# Shaping a nanobody interface against an ImmA/IrrE metallo-endopeptidase

Target, an ImmA/IrrE family metallo-endopeptidase from Saccharibacillus (possibly a single domain): MNRILIERTINDVLTRSNSQIEVVLEHLFPGKRLIGGKYNLDENRITLYLGVLEQQCKLLFDSLEPFEEYVRVVLAHELGHAHDPELDYLSERLVNIRGKLSRTRVSLRLEENAWRYADDLLRRENPAIFDTIMGYSLSGYYELLPEYAHYAESAATTA

Starting nanobody: QVQLVESGGGMVQPGGSLRLSCAASGFRIRVFLMSWVRRAPGKGPEWVSSILVRLGRELYADSVKGRFTISRDNAKNTLYLQMNSLKPEDTALYYCAKLSLANLGDFDDWGQGTQVTVSS

Predicted structure:
């Protein structure tokens, strides 16, 4: 996937979202984590880490052929955070919550809100790719939360 | 509750081999992106290898391709790194990591690390 095609994909999604949000492209996320995209609330900015997104795409699809759609889905998800009316409230709760399970529940709500937005925005024209990315994104929450134990195996396999 | 315990490090001569293990508890490794990351003296963290366990798909840093092999035993909930043809530049503290493809990293966890020293 070349840079020009990726920038065109980004602009298309921003136009569909009617968003004025700045999107910055980086190669790798600094530090120990493999983060493909991030929304910064204070700066109202999305950063996409293209090197990490390539790694994730290869891991999920054994190919970079769907890379343009992969970027589109991740960006829509980050826009979901940016457009989430609960983001400020839930982010403040996360600062004050001490229990690991309770923090995980709030984080899951944030992710589900973002995925709902992404689903509405993209109209699921590529449902197999979309569902794969979303499924693997959410499966960790289902594994860690006891109330979702019966979904954990299914979510990991249906992605 | 989540724990990752690395073992198998040690001192080895150049050209030698080591096998690292990472015993996981509190979650199933099959669900997550499992990774090895290393930190050489005076340097920041360097990604080494990842496996998406359910799909059996693996990636390697260019510096270790052909020498290192990531693998797992799902029944033992254990991740492995087979390191062959070791070089002095592989000297580092090696960490096992549980990572999510959810781009926020909210539930990323790391082990304490195991030291690998390659010297004559």
């Amino acid at each position: 996937m070349n840079r020009i095609l990726i920038e065109r994909t980004i602009n298309d999604v921003l136009t569909r979202s009617n968003s004025q949000i700045e999107v910055v492209l980086e190669h790798l996320f600094p530090g120990k984590r493999l983060i493909g995209g991030k929304y910064n609330l204070d700066e109202n900015r999305i950063t996409l880490y293209l090197g990490v997104l390539e790694q994730q795409c290869k891991l999920l699809f054994d190919s970079l052929e769907p890379f343009e759609e992969y970027v589109r889905v991740v960006l829509a998800h980050e826009l979901g955070h940016a457009h989430d009316p609960e983001l400020d409230y839930l982010s403040e709760r996360l600062v004050n919550i001490r229990g690991k399970l309770s923090r995980t529940r709030v984080s899951l709500r944030l992710e589900e809100n973002a995925w709902r937005y992404a689903d509405d925005l993209l109209r699921r024209e590529n449902p197999a790719i979309f569902d794969t990315i979303m499924g693997y994104s959410l499966s960790g929450y289902y594994e860690l939360l006891p109330e979702y134990a019966h979904y954990a195996e299914s979510a990991a396999t249906t992605a | 509750q989540v724990q990752l315990v690395e073992s198998g490090g040690g001192m080895v001569q150049p050209g030698g081999s080591l096998r690292l293990s990472c015993a996981a508890s509190g979650f199933r490794i099959r669900v997550f992106l499992m990774s090895w990351v290393r930190r050489a003296p005076g340097k920041g963290p360097e990604w080494v290898s990842s496996i998406l366990v359910r799909l059996g798909r693996e990636l390697y840093a260019d510096s270790v391709k052909g020498r290192f092999t990531i693998s797992r035993d799902n029944a033992k909930n254990t991740l492995y790194l087979q390191m062959n043809s070791l070089k002095p530049e592989d000297t580092a503290l090696y960490y096992c990591a549980k990572l999510s493809l959810a781009n926020l990293g909210d539930f990323d966890d790391w082990g304490q690390g195991t030291q690998v020293t390659v010297s004559s």

The site was mostly helical. Target Leu59, Leu60 and Tyr136 formed a hydrophobic patch under the nanobody's CDR2, while target Ser139 to Leu144 and Glu153 faced CDR1. CDR3 reached from target Tyr141 to the loop around target Leu34.

Numbering runs sequentially along each chain and follows no antibody scheme. All structures and binding effects here were computed, and experiments might show something different.

## The CDR2 edge and CDR1

The first trial changed binder Arg57 to Asn and Ser100 to His, which was predicted to improve binding. Arg57 had hydrogen-bonded to the backbone of target Leu59 and Leu60. The shorter Asn kept the Leu59 bond and stayed against target Asp62. His100 reached target Tyr141, whereas Ser had only grazed target Leu34. That ring contact may have helped, though neither substitution was tested alone. The pair became the current lead.

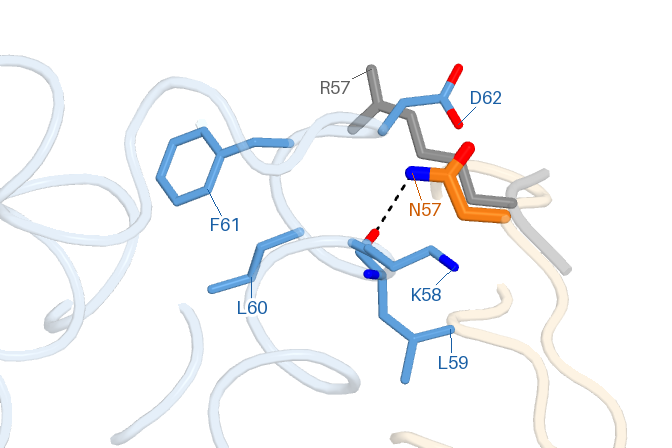
Binder Arg57 (gray) to Asn (orange), with target Lys58 through Asp62 in blue. Only one of the repeated predictions is pictured each time, with dashes for its possible hydrogen bonds; the text counts only contacts that most of the models share.

Next, binder Val31 to His with Asn57 to Leu was predicted to impair binding severely. Val31 had rested on target Ser139 and Glu143, and Leu could not supply a side-chain hydrogen bond as Asn could. The variant had no reliable bound structure, so the cause remained open.

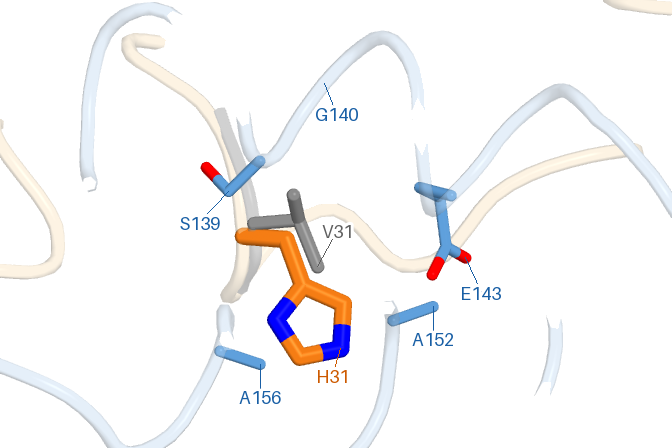
Binder Val31 to His, overlaid on the earlier pose, near target Ser139, Glu143 and Ala152.

Binder Phe32 to Tyr and Leu55 to Glu came next, and predicted binding fell sharply. No dependable pose emerged. Phe32 had lain against target Gly140, Glu143 and Leu144, and Leu55 against target Leu60 and Tyr136. Burying a hydroxyl or a carboxylate costs its interactions with water, so either substitution could have been responsible.

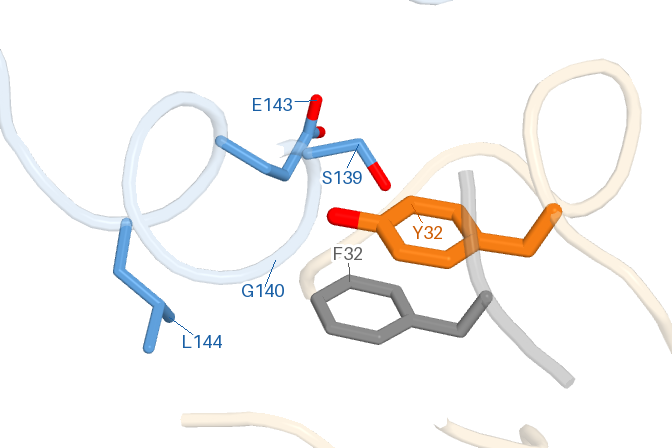
Binder Phe32 to Tyr beside target Gly140, Glu143 and Leu144.

Changing binder Phe27 to Tyr and Phe32 to Trp was predicted to impair binding. Position 27 stayed at the fringe of the interface. Trp32 kept target Gly140 but lost Glu143 and Leu144, suggesting that the larger ring fitted this helix face less well. The current lead was still the first variant.

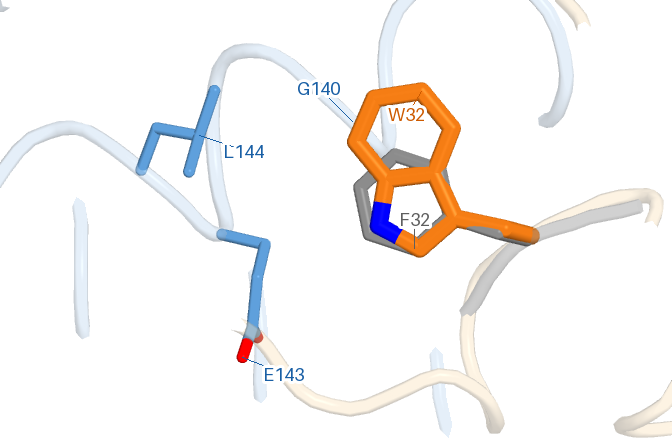
Binder Phe32 to Trp with target Gly140, Glu143 and Leu144.

## CDR3 and the surrounding helices

Binder Leu55 to Phe, paired with Asn103 to Thr, was predicted to impair binding and was dropped. Phe55 only brushed target Leu60, where Leu had engaged both Leu60 and Tyr136. Asn103 had touched target Ile35 and Gly37 and hydrogen-bonded to Glu78, while Thr met target Glu111 instead. Losses at either position could have accounted for the result.

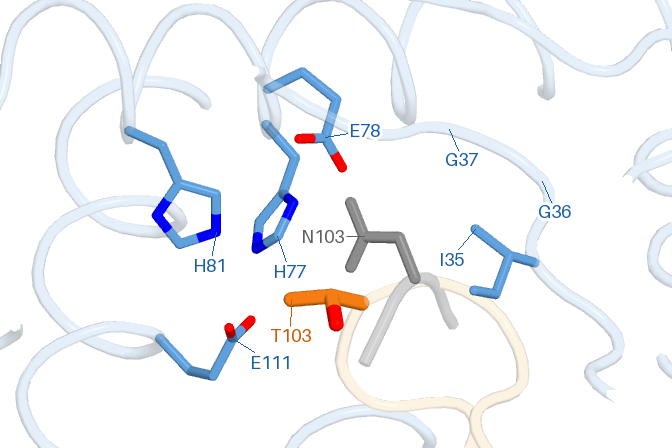
Binder Asn103 to Thr among target Ile35, Gly37, Glu78 and Glu111.

The following trial combined binder Leu33 to Val with Ala102 to Leu and was predicted to improve binding. Val33 retained target Leu59 and added Leu34. Ala102 had hardly reached its neighbors, but Leu extended to target Trp115 and Ser137, plausibly filling space that a methyl group left empty. Both substitutions were carried forward, with their separate contributions unknown.

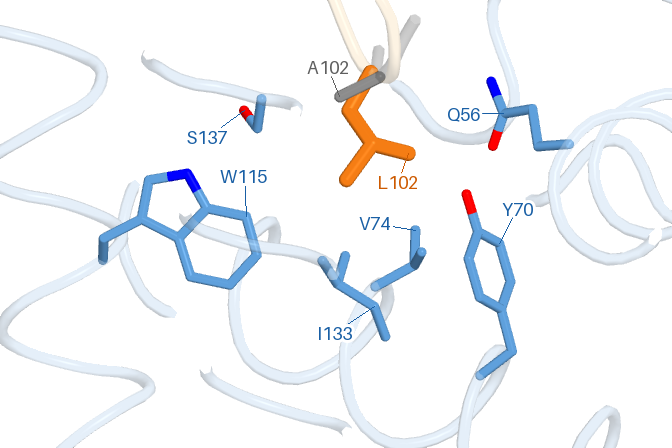
Binder Ala102 to Leu with target Val74, Trp115, Ile133 and Ser137.

## The acidic surface and the hydrophobic patch

On its own, binder Val31 to Tyr was predicted to improve binding. The ring preserved the contacts with target Ser139 and Glu143, extended to Ala152 and Glu153, and hydrogen-bonded to Glu153. Binder Arg30 and Arg54 also gained salt bridges to that glutamate. Spanning the two helical segments probably helped, and Tyr31 joined the current lead.

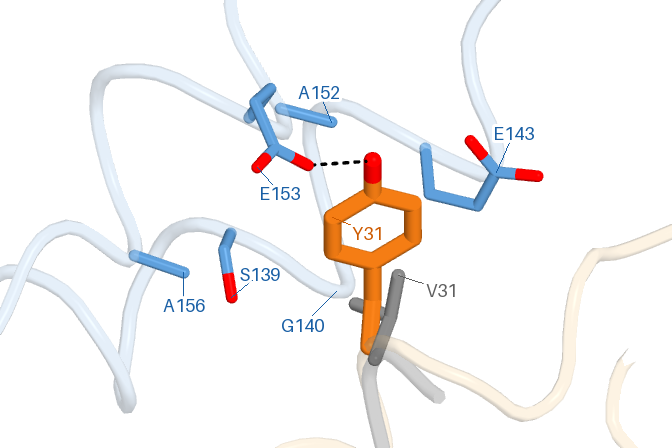
Binder Val31 to Tyr near target Ser139, Glu143, Ala152 and Glu153.

With binder Arg30 to Thr and Leu55 to Val, the prediction was impaired binding. Thr30 gave up the salt bridge to target Glu153. The shorter Val55 lost target Leu60 and only skimmed Tyr136, which binder Leu101 also ceased to pack against. Charge pairing and hydrophobic coverage declined together, so either may have mattered.

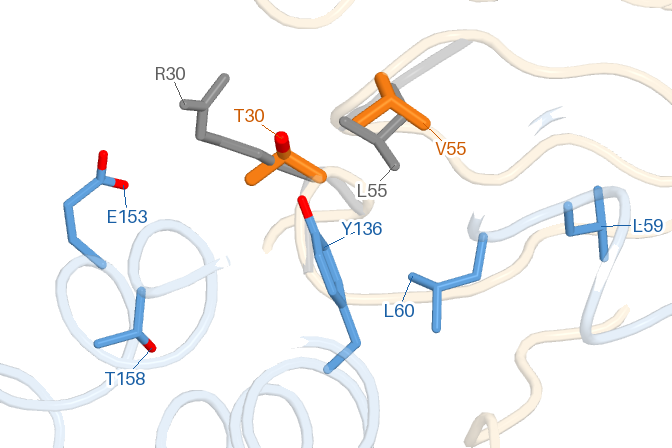
Binder Leu55 to Val and Arg30 to Thr, with target Leu59, Leu60, Tyr136 and Glu153.

The single substitution of binder Leu52 to Asp was predicted to impair binding drastically. Leu52 had nestled among target Leu59, Leu60 and Tyr136. The variant could not be placed with confidence, but the likely problem was a short, charged side chain in a largely nonpolar setting.

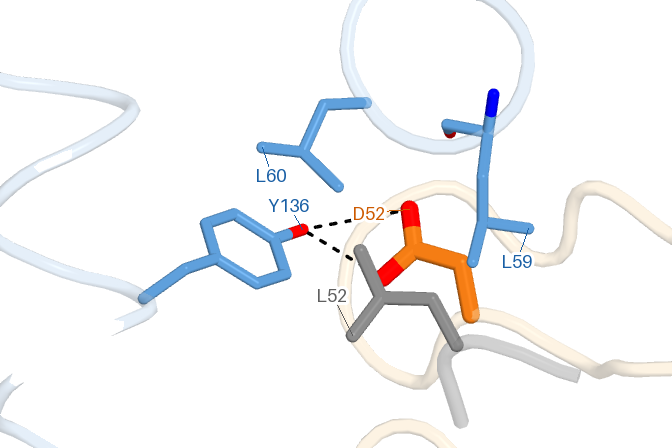
Binder Leu52 to Asp beside target Leu59, Leu60 and Tyr136.

Binder Asn57 to Tyr together with Asn103 to Met was predicted to impair binding greatly. In the current lead, Asn57 bonded to the backbone of target Leu59 and Asn103 lay on target Ile35. Both replacements were bulkier, but without a trustworthy pose, crowding was only a guess. Neither was kept.

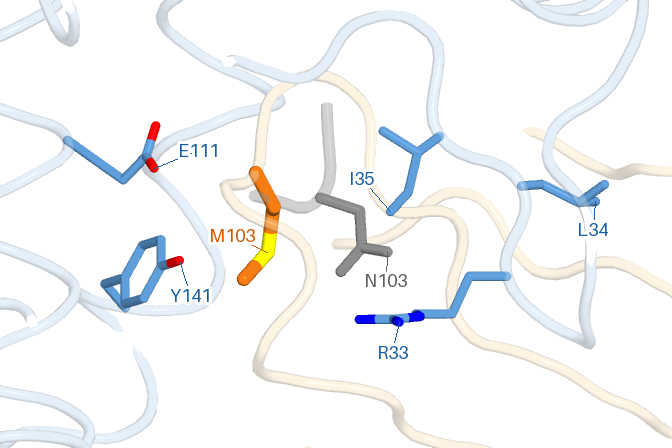
Binder Asn103 to Met near target Leu34, Ile35, Glu111 and Tyr141.

A trial of binder Tyr31 to Phe and Leu99 to Ser was predicted to improve binding, and it became the current lead. Phe31 covered the same target residues as Tyr, so the hydrogen bond to Glu153 appeared dispensable. Ser99 lost the contact with target Leu34 and formed no stable new one. The contacts did not explain the gain.

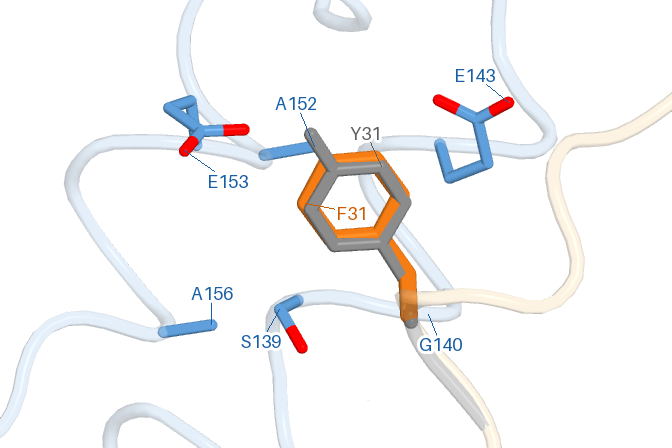
Binder Tyr31 to Phe against target Ser139, Glu143, Ala152 and Glu153.

## The flanks of CDR2 and CDR3

Binder His100 to Phe with Asp106 to Arg left predicted binding about the same. Phe100 added target Leu144 to the existing Gly140 and Tyr141 contacts. Asp106 had lacked a steady partner, and Arg brought its positive charge near target Arg33 and Arg103. Binder Leu102 also lost target Trp115. These effects may have canceled or each been small, and the current lead stood.

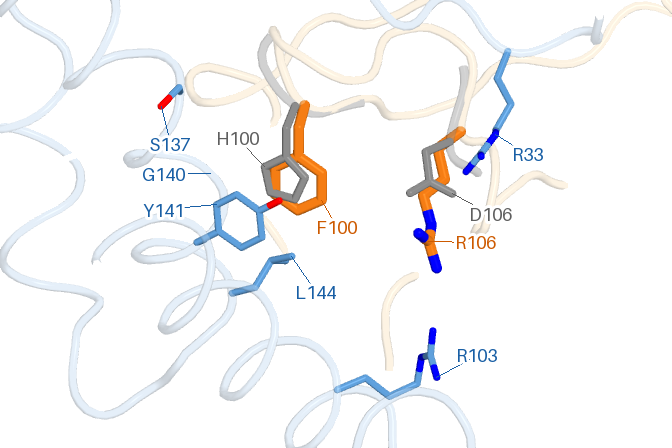
Binder His100 to Phe and Asp106 to Arg, with target Arg33, Arg103, Tyr141 and Leu144.

Pairing binder His100 to Phe with Arg54 to Ala made no appreciable difference to predicted binding. Phe100 again reached target Leu144. Ala54 surrendered the salt bridge to target Glu153 and the hydrogen bonds to the backbone of Glu153 and Ala156. Either that polar network was worth less than it appeared, or Phe compensated for it. The pair was not adopted.

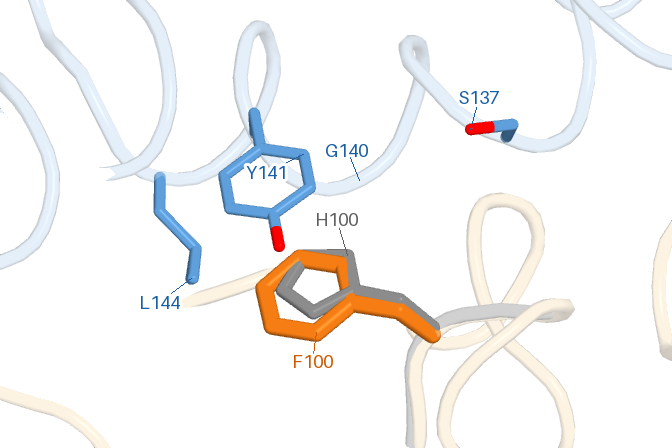
Binder His100 to Phe beside target Gly140, Tyr141 and Leu144.

Binder Asn57 to Val, tested alone, was predicted to impair binding. Val still touched target Leu59 and Asp62, but the hydrogen bond to the Leu59 backbone disappeared, as did the contact between binder Leu102 and target Trp115. A preference for a hydrogen-bond donor at position 57 would also fit the earlier variants carrying Leu or Tyr, whose hydroxyl lies much farther out than the Asn amide.

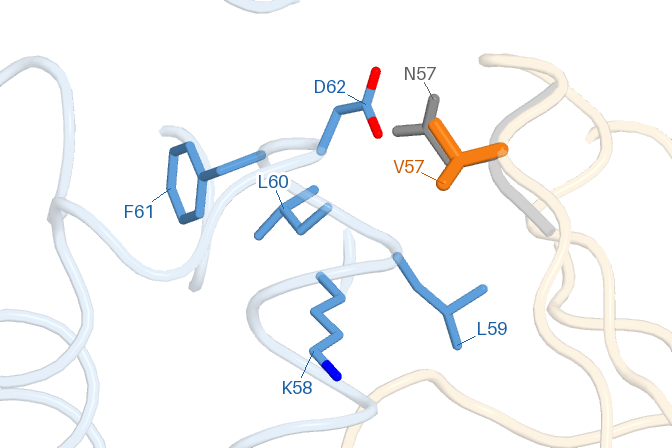
Binder Asn57 to Val alongside target Lys58 through Asp62.

After binder Ser50 to Lys and Gly105 to Ile, predicted binding was essentially unchanged. Ser50 had only grazed target Leu59, whereas Lys reached target Leu34 and hydrogen-bonded to Gln55. Position 105 remained marginal. Binder Leu104 lost its backbone hydrogen bond with target Leu34 and its contact with Gln56, perhaps offsetting the gain. Neither substitution was retained.

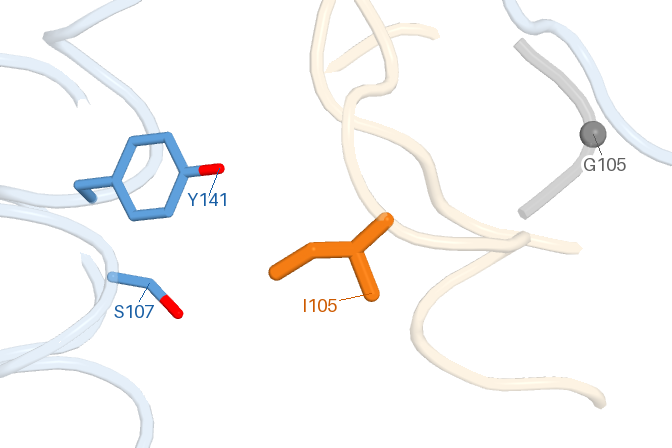
Binder Gly105 to Ile near target Ser107 and Tyr141, with the old binder overlaid on the new pose.

## The whole interface

The best design overall carried Val31 to Phe, Leu33 to Val, Arg57 to Asn, Leu99 to Ser, Ser100 to His and Ala102 to Leu. It was predicted to bind far better than the start, with a confidently modelled interface.

Final sequence: QVQLVESGGGMVQPGGSLRLSCAASGFRIRFFVMSWVRRAPGKGPEWVSSILVRLGNELYADSVKGRFTISRDNAKNTLYLQMNSLKPEDTALYYCAKSHLLNLGDFDDWGQGTQVTVSS

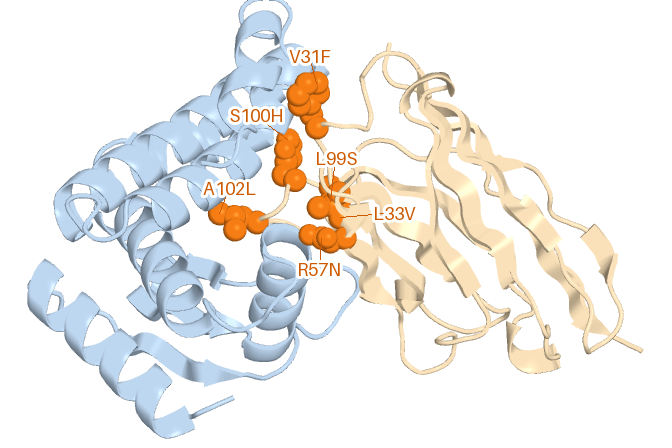
The final complex, with the target pale blue, the binder pale orange and side chains that differ from the start as orange spheres.

The predictions favored leucines at binder positions 52 and 55, joined by Leu101, over the target's Leu59, Leu60 and Tyr136 patch. Beside them, they favored a compact hydrogen-bond donor, Asn57, for the target backbone. In CDR1, they preferred Phe or Tyr at 31 to span target Glu143 and Glu153, and Phe at 32 over target Gly140, with binder Arg28 and Arg30 pairing with those glutamates. In CDR3, Leu102 toward target Trp115 and a ring at 100 against target Tyr141 accompanied gains, though only in paired substitutions.

The clearest things to avoid were Asp at binder position 52 and Val at 57, each tested alone. Paired trials also argued against charging or resizing Leu55, replacing Phe32 with Tyr or Trp, and replacing Asn103 with Thr or Met. Extra contacts from Lys50 or Phe100 brought no net predicted benefit in the combinations tried.